User: The target is a MarR family transcriptional regulator from Pseudothermotoga, possibly just one domain of it, and the binder is an 87-residue minibinder.

Target sequence: MKREVEKLLREICFTVKVEGRIVLKDYAITTAQFDLLQRLYFRGPMKMVDLSQSLGIAKSTLSGIAKRLETAGYVERKRGIDKRVYMLSISEKGKKIIDSVIERRVEFIGKVLENIGEHRSRELLKLLEKLKEEMEKCRSR

Starting binder: GSSSASSIVKLVKNKGGDDLLKFVVSNAYLISKYKENPSEFLEKIIEKEAPDYDEKSVKRNKKILSKLSDEEKKELVEYVLKYGFFD

Predicted structure:
């Protein structure tokens, strides 16, 4: 059972990711650009050094990605609390990209839940909440 | 994953192709755009990603791809599309 559950979780997560990104099919956005936008979307403004560490990419490579995203209007440079340090921040245009992916994921899940039925979907939600709770208790610190 | 599918992933990783594997996963939504041709898909995603990757890594990914047979390319794409990558 545990191998089957682990396999299903991997396949479900992958399917949801692929379905959400369909809205990007006609965009000229790279994986690195998307990863950077997504990190800023969820974590807020970040220094370049912290982004480099967080994304696991070389600082020189990140600088090029950030420049291209800034030119396209997806990110902005803002001075932090320390006026000598600037932060990279996602713009409203960049947020719309991430919002579109999220809304597509929600839409896809909605179709799946319709096929399952309302009663079973509420049962599934309860089980997913329990799974998340138990995973958090067992998480490595 | 099965042992066979794991061996194509291991082969690519052993050649330093972690970035190539990431590109296949993150670009899976594009497979229909390239008519599900494994060789064309792999070539086009490397070209798409190149501006945002360092030149050395791009060259390595192209070299890895050039050494894969048509069957190995098919296996790589099918495995990633079905299972995703999880180390």
């Amino acid at each position: 059972m545990k191998r089957e559950v682990e396999k299903l979780l991997r396949e479900i997560c992958f399917t949801v990711k692929v379905e959400g990104r369909i809205v990007l099919k006609d965009y000229a956005i790279t994986t690195a650009q998307f990863d950077l936008l997504q990190r800023l979307y969820f974590r807020g403004p970040m220094k370049m050094v912290d982004l480099s560490q967080s994304l696991g990419i070389a600082k020189s490579t990140l600088s090029g990605i950030a420049k291209r995203l800034e030119t396209a209007g997806y990110v902005e440079r803002k001075r932090g609390i320390d006026k000598r340090v600037y932060m990279l921040s996602i713009s409203e245009k960049g947020k719309k990209i991430i919002d579109s992916v999220i809304e597509r994921r929600v839409e896809f899940i909605g179709k799946v839940l319709e096929n399952i039925g309302e009663h079973r979907s509420r049962e599934l939600l309860k089980l997913l909440e329990k799974l998340k709770e138990e995973m958090e208790k067992c998480r490595s610190r | 994953g099965s042992s066979s599918a794991s061996s194509i992933v291991k082969l690519v990783k052993n050649k330093g192709g972690d970035d190539l594997l990431k590109f296949v996963v993150s670009n899976a939504y594009l497979i229909s755009k390239y008519k599900e041709n494994p060789s064309e898909f792999l070539e086009k995603i490397i070209e798409k990603e190149a501006p945002d990757y360092d030149e050395k890594s791009v060259k390595r990914n192209k070299k890895i791809l050039s050494k894969l047979s048509d069957e190995e390319k098919k296996e790589l794409v099918e495995y990633v599309l079905k299972y995703g990558f999880f180390d």

What is the site like?

Expert: It is mostly helical. Target F14, V18, I22 and L24 offer hydrophobic surface, near basic R10, R21 and K25. A polar stretch runs from target T30 to D35, and I65 and R68 make up another patch. All structures here are modelled, and every verdict on binding comes from a computed assessment of the interface, not a measurement.

User: Call the best design so far the parent, and make each variant from it. Is binder edit E49→R predicted to sacrifice binding strength?

Expert: Yes, a great deal, so the parent stays. Binder E49, in helix 3, rests against target T30 and T31 and hydrogen-bonds to T31, including its backbone. The variant has no reliable placement on the target. Arginine reverses the charge and probably cannot accept those bonds.

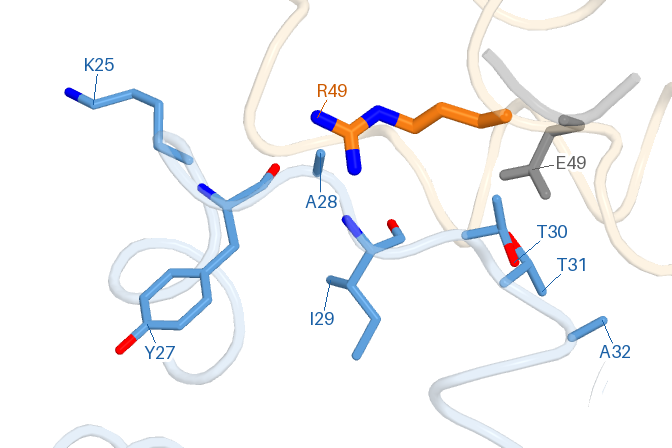
E49→R laid onto the parent's pose near target T30 and T31, with the old side chain gray, the new one orange and target residues blue. Here and below, any dashes link polar atoms that lie close in one sampled model; only those that persist from model to model count as bonds in the text.

User: Will D52→Q let the binder engage the target more strongly in the model?

Expert: No, far less strongly. Binder D52, also in helix 3, hydrogen-bonds to target T30 and Q33, touches I65 and forms a salt bridge with R68. Glutamine is longer and neutral, which may explain why no dependable pose emerges.

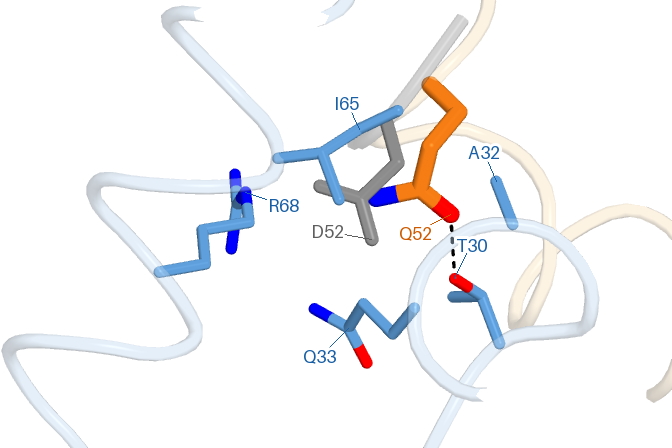
D52→Q near target T30, Q33, I65 and R68.

User: Is the variant with D54→F, L81→I and F86→L expected to bind more tightly than the parent?

Expert: No, much less tightly, and its position is uncertain. In the parent, loop residue D54 has no lasting contact, L81 in helix 5 grazes target F14, and loop residue F86 lies against target R10. These modest contacts do not explain so large a loss.

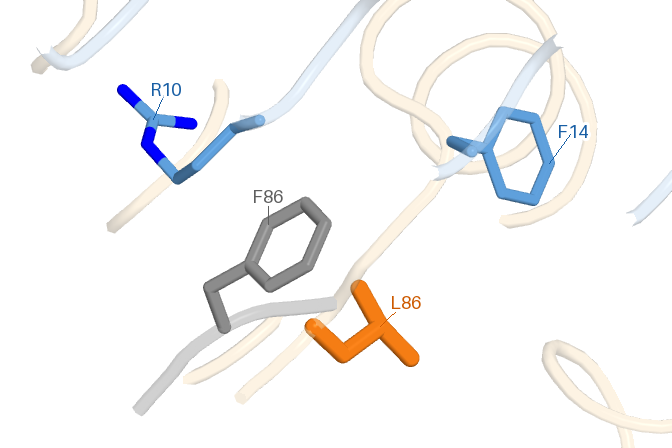
F86→L laid onto the parent's pose near target R10 and F14.

User: Do E49→Y, P51→D and G84→M sacrifice predicted strength?

Expert: Yes, heavily, with no trustworthy pose. Binder P51 in helix 3 hydrogen-bonds through its backbone to target R68, and loop residue G84 brushes target F14. Losing the binder's E49 carboxylate is a plausible cause, though the edits cannot be separated.

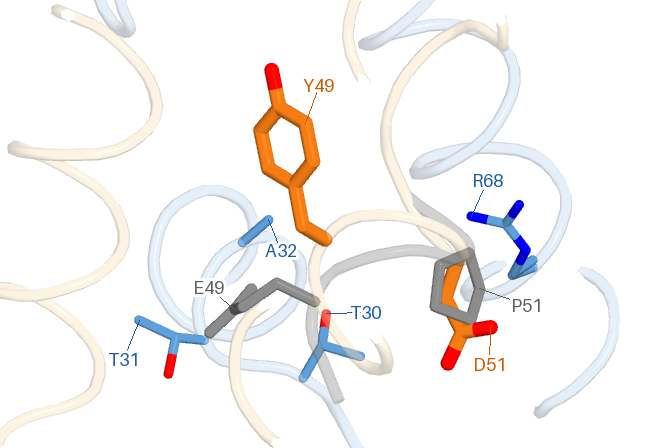
E49→Y and P51→D near target T30, T31 and R68.

User: Will E49→S give stronger modelled engagement?

Expert: No, far weaker, and the binder finds no settled position. Serine can hydrogen-bond, but it is short and uncharged and probably cannot bridge to target T31 as glutamate does. Polarity alone seems insufficient.

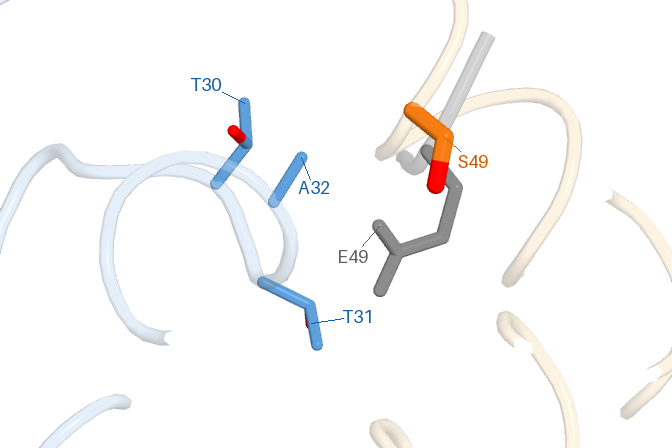
E49→S near target T30, T31 and A32.

User: Does the K22→Y, E49→A variant bind more tightly, as computed?

Expert: No, far less tightly, without a credible pose. Binder K22 in helix 2 forms a salt bridge with target D35, which tyrosine cannot make, and alanine lacks the side chain that bonds to target T31. Position 49 is already sensitive alone, so this says little about the tyrosine.

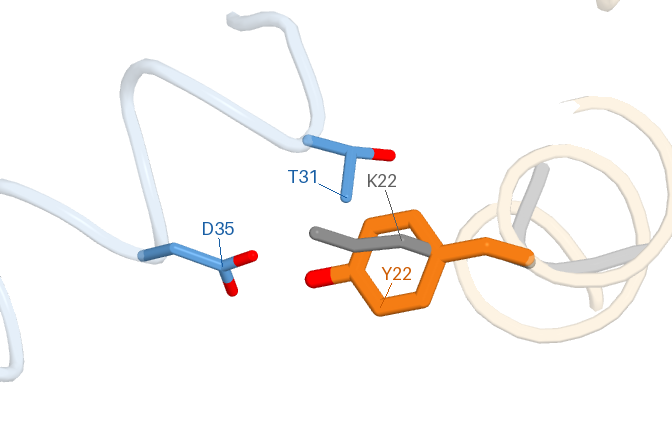
K22→Y laid onto the parent's pose near target T31 and D35.

User: Are A28→D, Y29→F and K48→Q predicted to sacrifice strength?

Expert: Yes, strength drops and the placement becomes unreliable. In helix 2, binder A28 sits against target F14, while binder Y29 nestles among target V18, R21, I22, L24 and K25. Binder K48 in helix 3 hydrogen-bonds to the target's I29 backbone. A charge beside F14 may be costly, but the lost hydroxyl or amine could also matter.

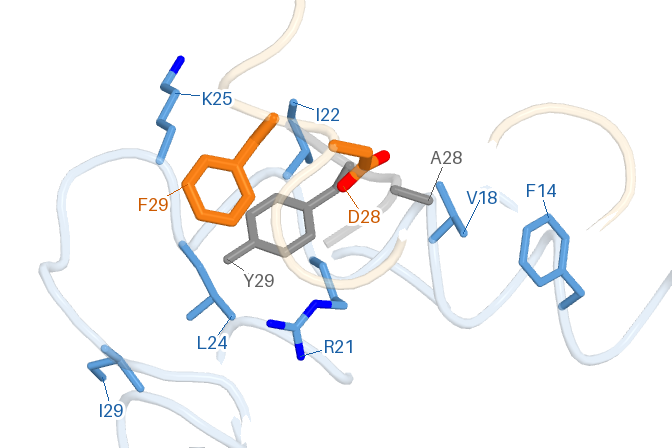
Y29→F and A28→D near target F14, V18, R21, I22, L24 and K25.

User: Will Y29→V with K82→Y engage the target more strongly in the prediction?

Expert: No, much less strongly, and no convincing complex forms. Binder K82 in helix 5 has no persistent contact, so suspicion falls on valine, which is probably too small to cover the target surface under the binder's Y29 ring. Neither edit is isolated.

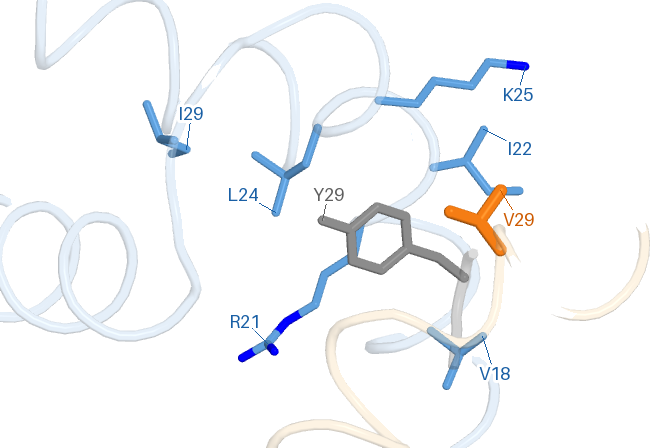
Y29→V near target V18, R21, I22, L24 and K25.

User: Is the K22→S, A28→P, Y83→D variant predicted to bind more tightly?

Expert: No, far less tightly, with its pose unresolved. Serine gives up the salt bridge to target D35, and proline may distort helix 2 where it meets target F14. Binder Y83 in helix 5 only skims target R10 and E11. The blame cannot be divided.

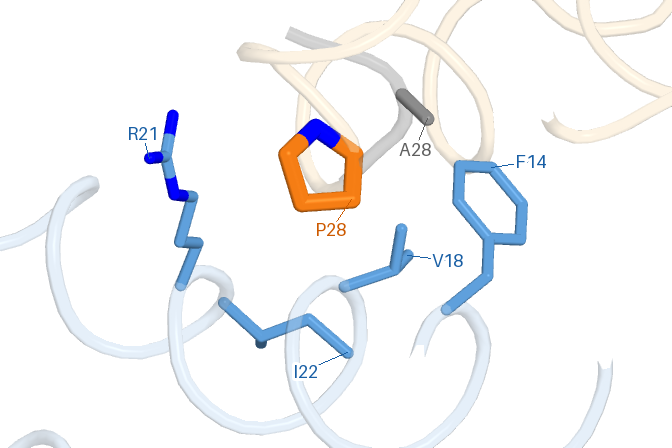
A28→P near target F14, V18, R21 and I22.

User: Do S26→G and P51→V sacrifice computed strength?

Expert: No, predicted strength improves, and this variant becomes the parent. Binder S26 in helix 2 touches and hydrogen-bonds to target T31. With glycine there, the backbone bonds to target R21 instead, and binder N27 picks up a bond to T31. Binder V51 keeps proline's backbone bond to target R68, while binder V25 loses its packing against target F14. Removing the serine side chain may let helix 2 reseat, but either edit could be responsible.

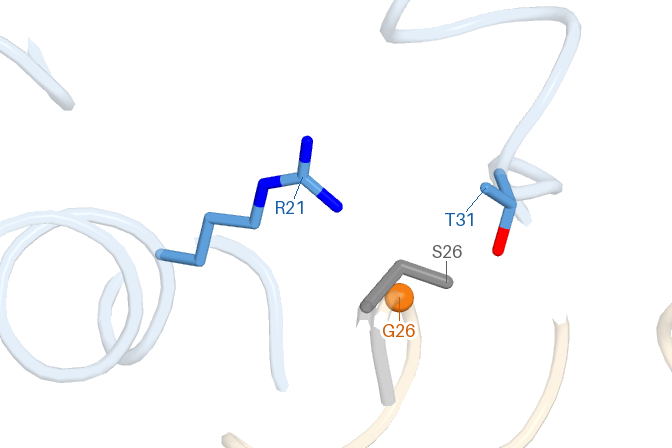
S26→G near target R21 and T31.

User: Will K48→F, E49→Q and F86→L strengthen predicted engagement?

Expert: No, it is far weaker, and the docking is doubtful. Phenylalanine cannot replace binder K48's bond to the target's I29 backbone, and glutamine removes the charge beside target T31. Binder F86 has no steady contact in this parent, so the helix 3 edits are likelier causes.

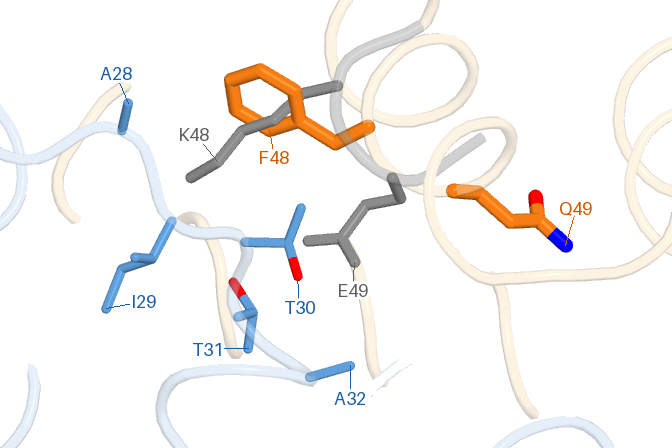
E49→Q and K48→F near target I29, T30 and T31.

User: Does the D52→N variant bind more tightly in the model?

Expert: No, less tightly. Asparagine keeps the hydrogen bond to target T30 and the contact with I65, but loses the bond to Q33 and the salt bridge with R68. Since it is nearly aspartate's shape, the charge seems to matter.

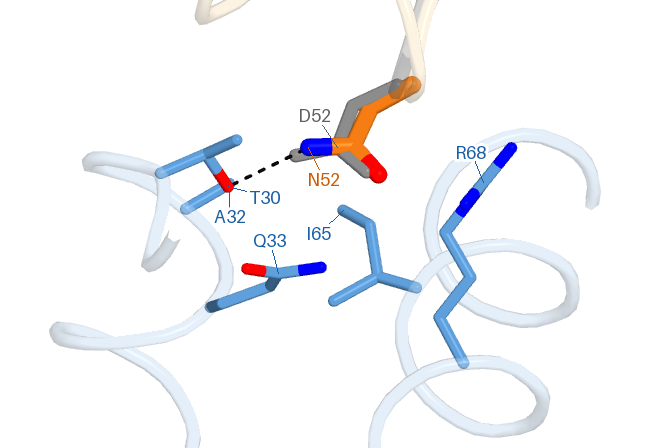
D52→N near target T30, Q33, I65 and R68.

User: Are E49→Q, Y83→F and F86→D expected to sacrifice strength?

Expert: Yes, severely, leaving no clear pose. Binder Y83 only grazes target R10 and binder F86 holds no lasting contact, whereas binder E49 is bonded to target T31. That suggests an amide is a poor substitute for the carboxylate, although glutamine is not tested alone.

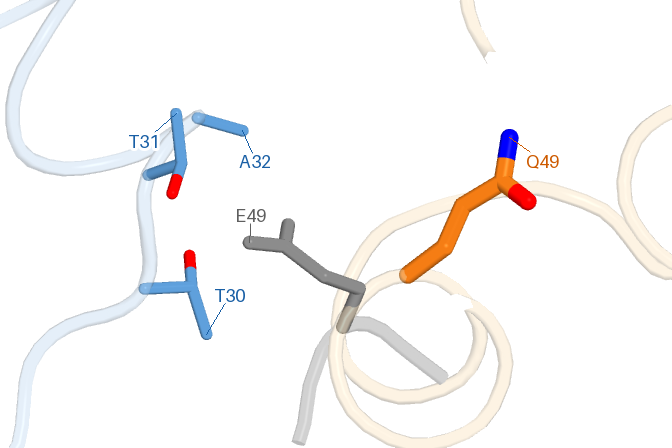
E49→Q near target T30, T31 and A32.

User: Will K48→I and K82→A let the modelled binder engage more strongly?

Expert: No, less strongly. Isoleucine loses the bond to the target's I29 backbone and just brushes T30. Position 82 trades a faint touch on target E11 for one on F14. Binder V25 and V51 gain packing against target F14 and R68, but binder N27 loses target T31 and binder Y29 loses target R21. The new packing apparently fails to compensate.

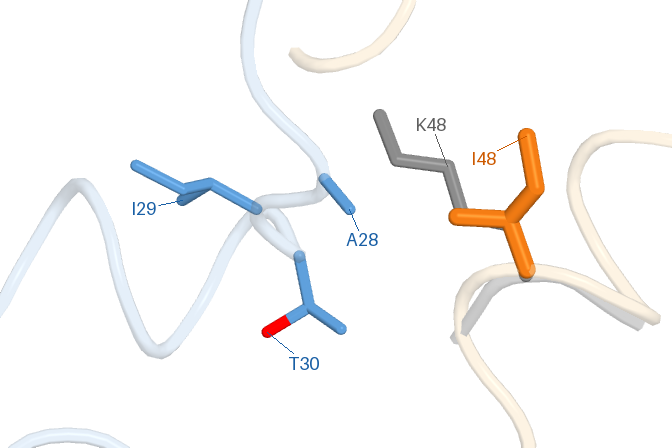
K48→I near target A28, I29 and T30.

User: Is the variant with only K22→Y predicted to bind more tightly than the parent?

Expert: Yes, more tightly, and it becomes the parent. By this stage binder K22 has no salt bridge and scarcely reaches target T31. Tyrosine lies against T31 and hydrogen-bonds to target D35, so its ring and hydroxyl both seem useful. Binder V25 and A28 also gain packing against target F14 and V18. The earlier loss with this edit may reflect its partner, E49→A, though the parent differs too.

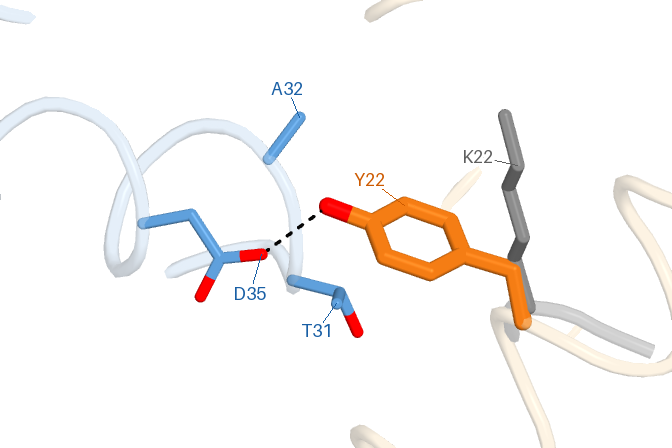
K22→Y near target T31, A32 and D35.

User: Does L30→I sacrifice predicted strength?

Expert: No, strength is about preserved, and the parent stays. Binder L30 in helix 2 leans on target K25, which isoleucine hardly reaches. The binder's V25 and A28 contacts with target F14 and V18 also go, so this packing seems to have some slack.

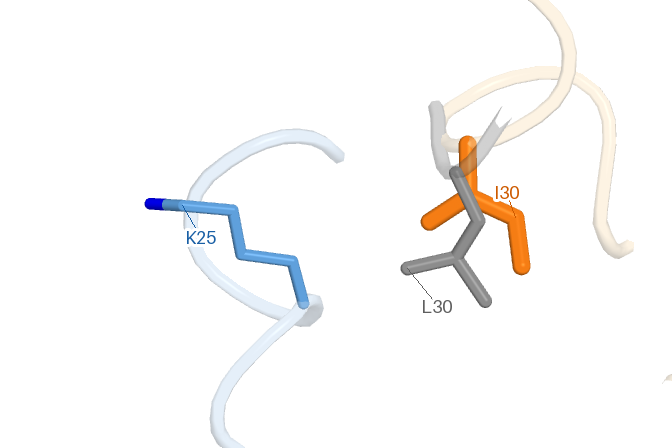
L30→I near target K25.

User: Will E49→L give stronger computed engagement?

Expert: No, weaker. Leucine's side chain cannot hydrogen-bond, and it makes no stable target contact. Binder F23 in helix 2 now packs against target T30 and T31, and binder Y22 against target D35, but binder L30 and K48 lose target K25 and I29. Extra packing does not appear to replace the glutamate's bonds.

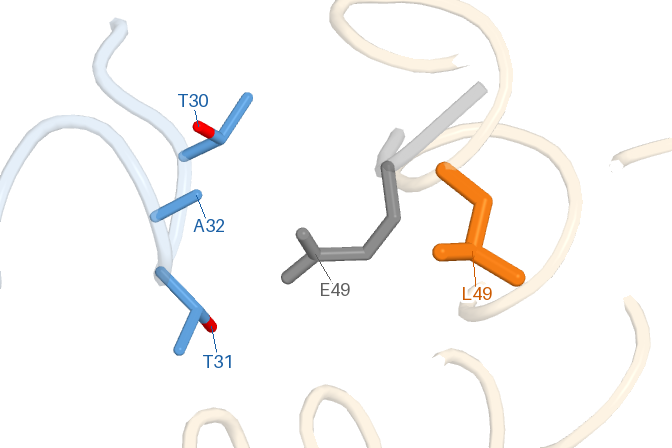
E49→L near target T30, T31 and A32.

User: Is the F23→M, A28→S, D52→P variant expected to bind more tightly?

Expert: No, much less tightly, and it cannot be placed with confidence. Binder F23 only skims target T31, and binder A28 rests on target V18. Proline removes the carboxylate that ties target T30, Q33 and R68 together, making it the likeliest, though unproven, cause.

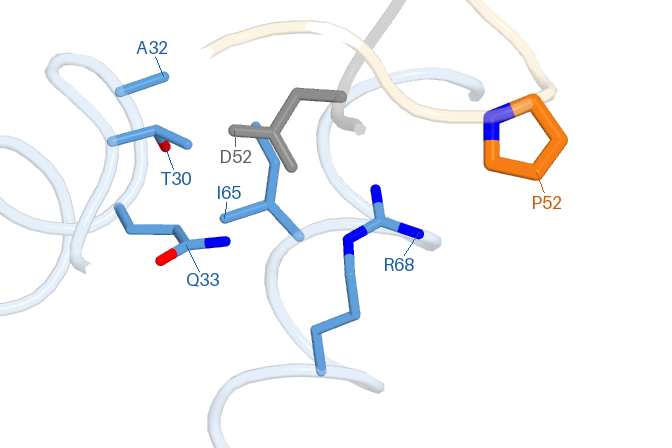
D52→P laid onto the parent's pose near target T30, Q33, I65 and R68.

User: Do K33→D, L81→M and Y83→N sacrifice strength in the prediction?

Expert: No, predicted strength improves, and all three are kept. Binder K33 in helix 2 has no steady contact, whereas aspartate forms a salt bridge with target K25. Binder M81 grazes target F14, as leucine does. Binder N83 only brushes target R10, giving up tyrosine's backbone bond to it and its packing against target K7. Binder A28 shifts from target V18 to F14, binder V25 loses F14, and binder Y53 gains target T61. The salt bridge is an appealing explanation, but it is not isolated.

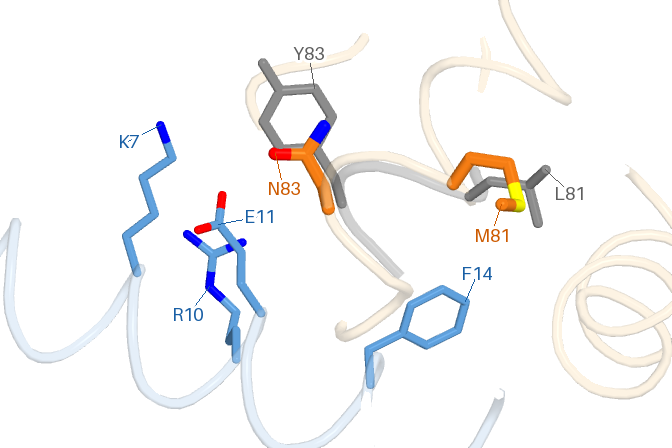
Y83→N and L81→M near target K7, R10, E11 and F14.

User: Which design is best overall?

Expert: That last variant, carrying K22→Y, S26→G, K33→D, P51→V, L81→M and Y83→N. It is predicted to bind far better than the start, with a confidently modelled interface.

Final binder: GSSSASSIVKLVKNKGGDDLLYFVVGNAYLISDYKENPSEFLEKIIEKEAVDYDEKSVKRNKKILSKLSDEEKKELVEYVMKNGFFD

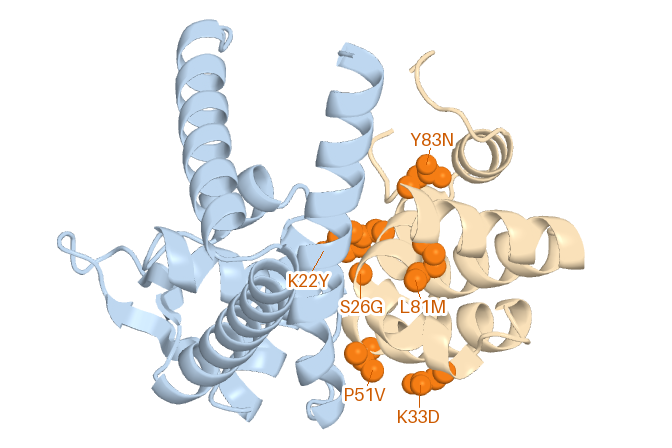
The final complex, with the target pale blue, the binder pale orange and side chains that differ from the start as orange spheres.

User: What does this target want from a binder?

Expert: The predictions favor two acidic anchors in the binder's helix 3: glutamate at 49 for target T30 and T31, and aspartate at 52 for target T30, Q33 and R68. They also support lysine at 48 for the target's I29 backbone, though only through combined edits.

In helix 2, they favor tyrosine at 22 for target T31 and D35. On less direct evidence, they favor a small nonpolar residue at 28 by target F14, and tyrosine at 29 across target R21, I22, L24 and K25. Binder position 30 takes leucine or isoleucine. Glycine at 26, valine at 51 and an aspartate at 33 facing target K25 all belong to improved variants, without individual proof.

The predictions argue against neutralizing either anchor, reversing the charge at 49, or trading these polar bonds for hydrophobic packing. More tentatively, they discourage shrinking binder Y29 or putting a charge or proline at binder position 28.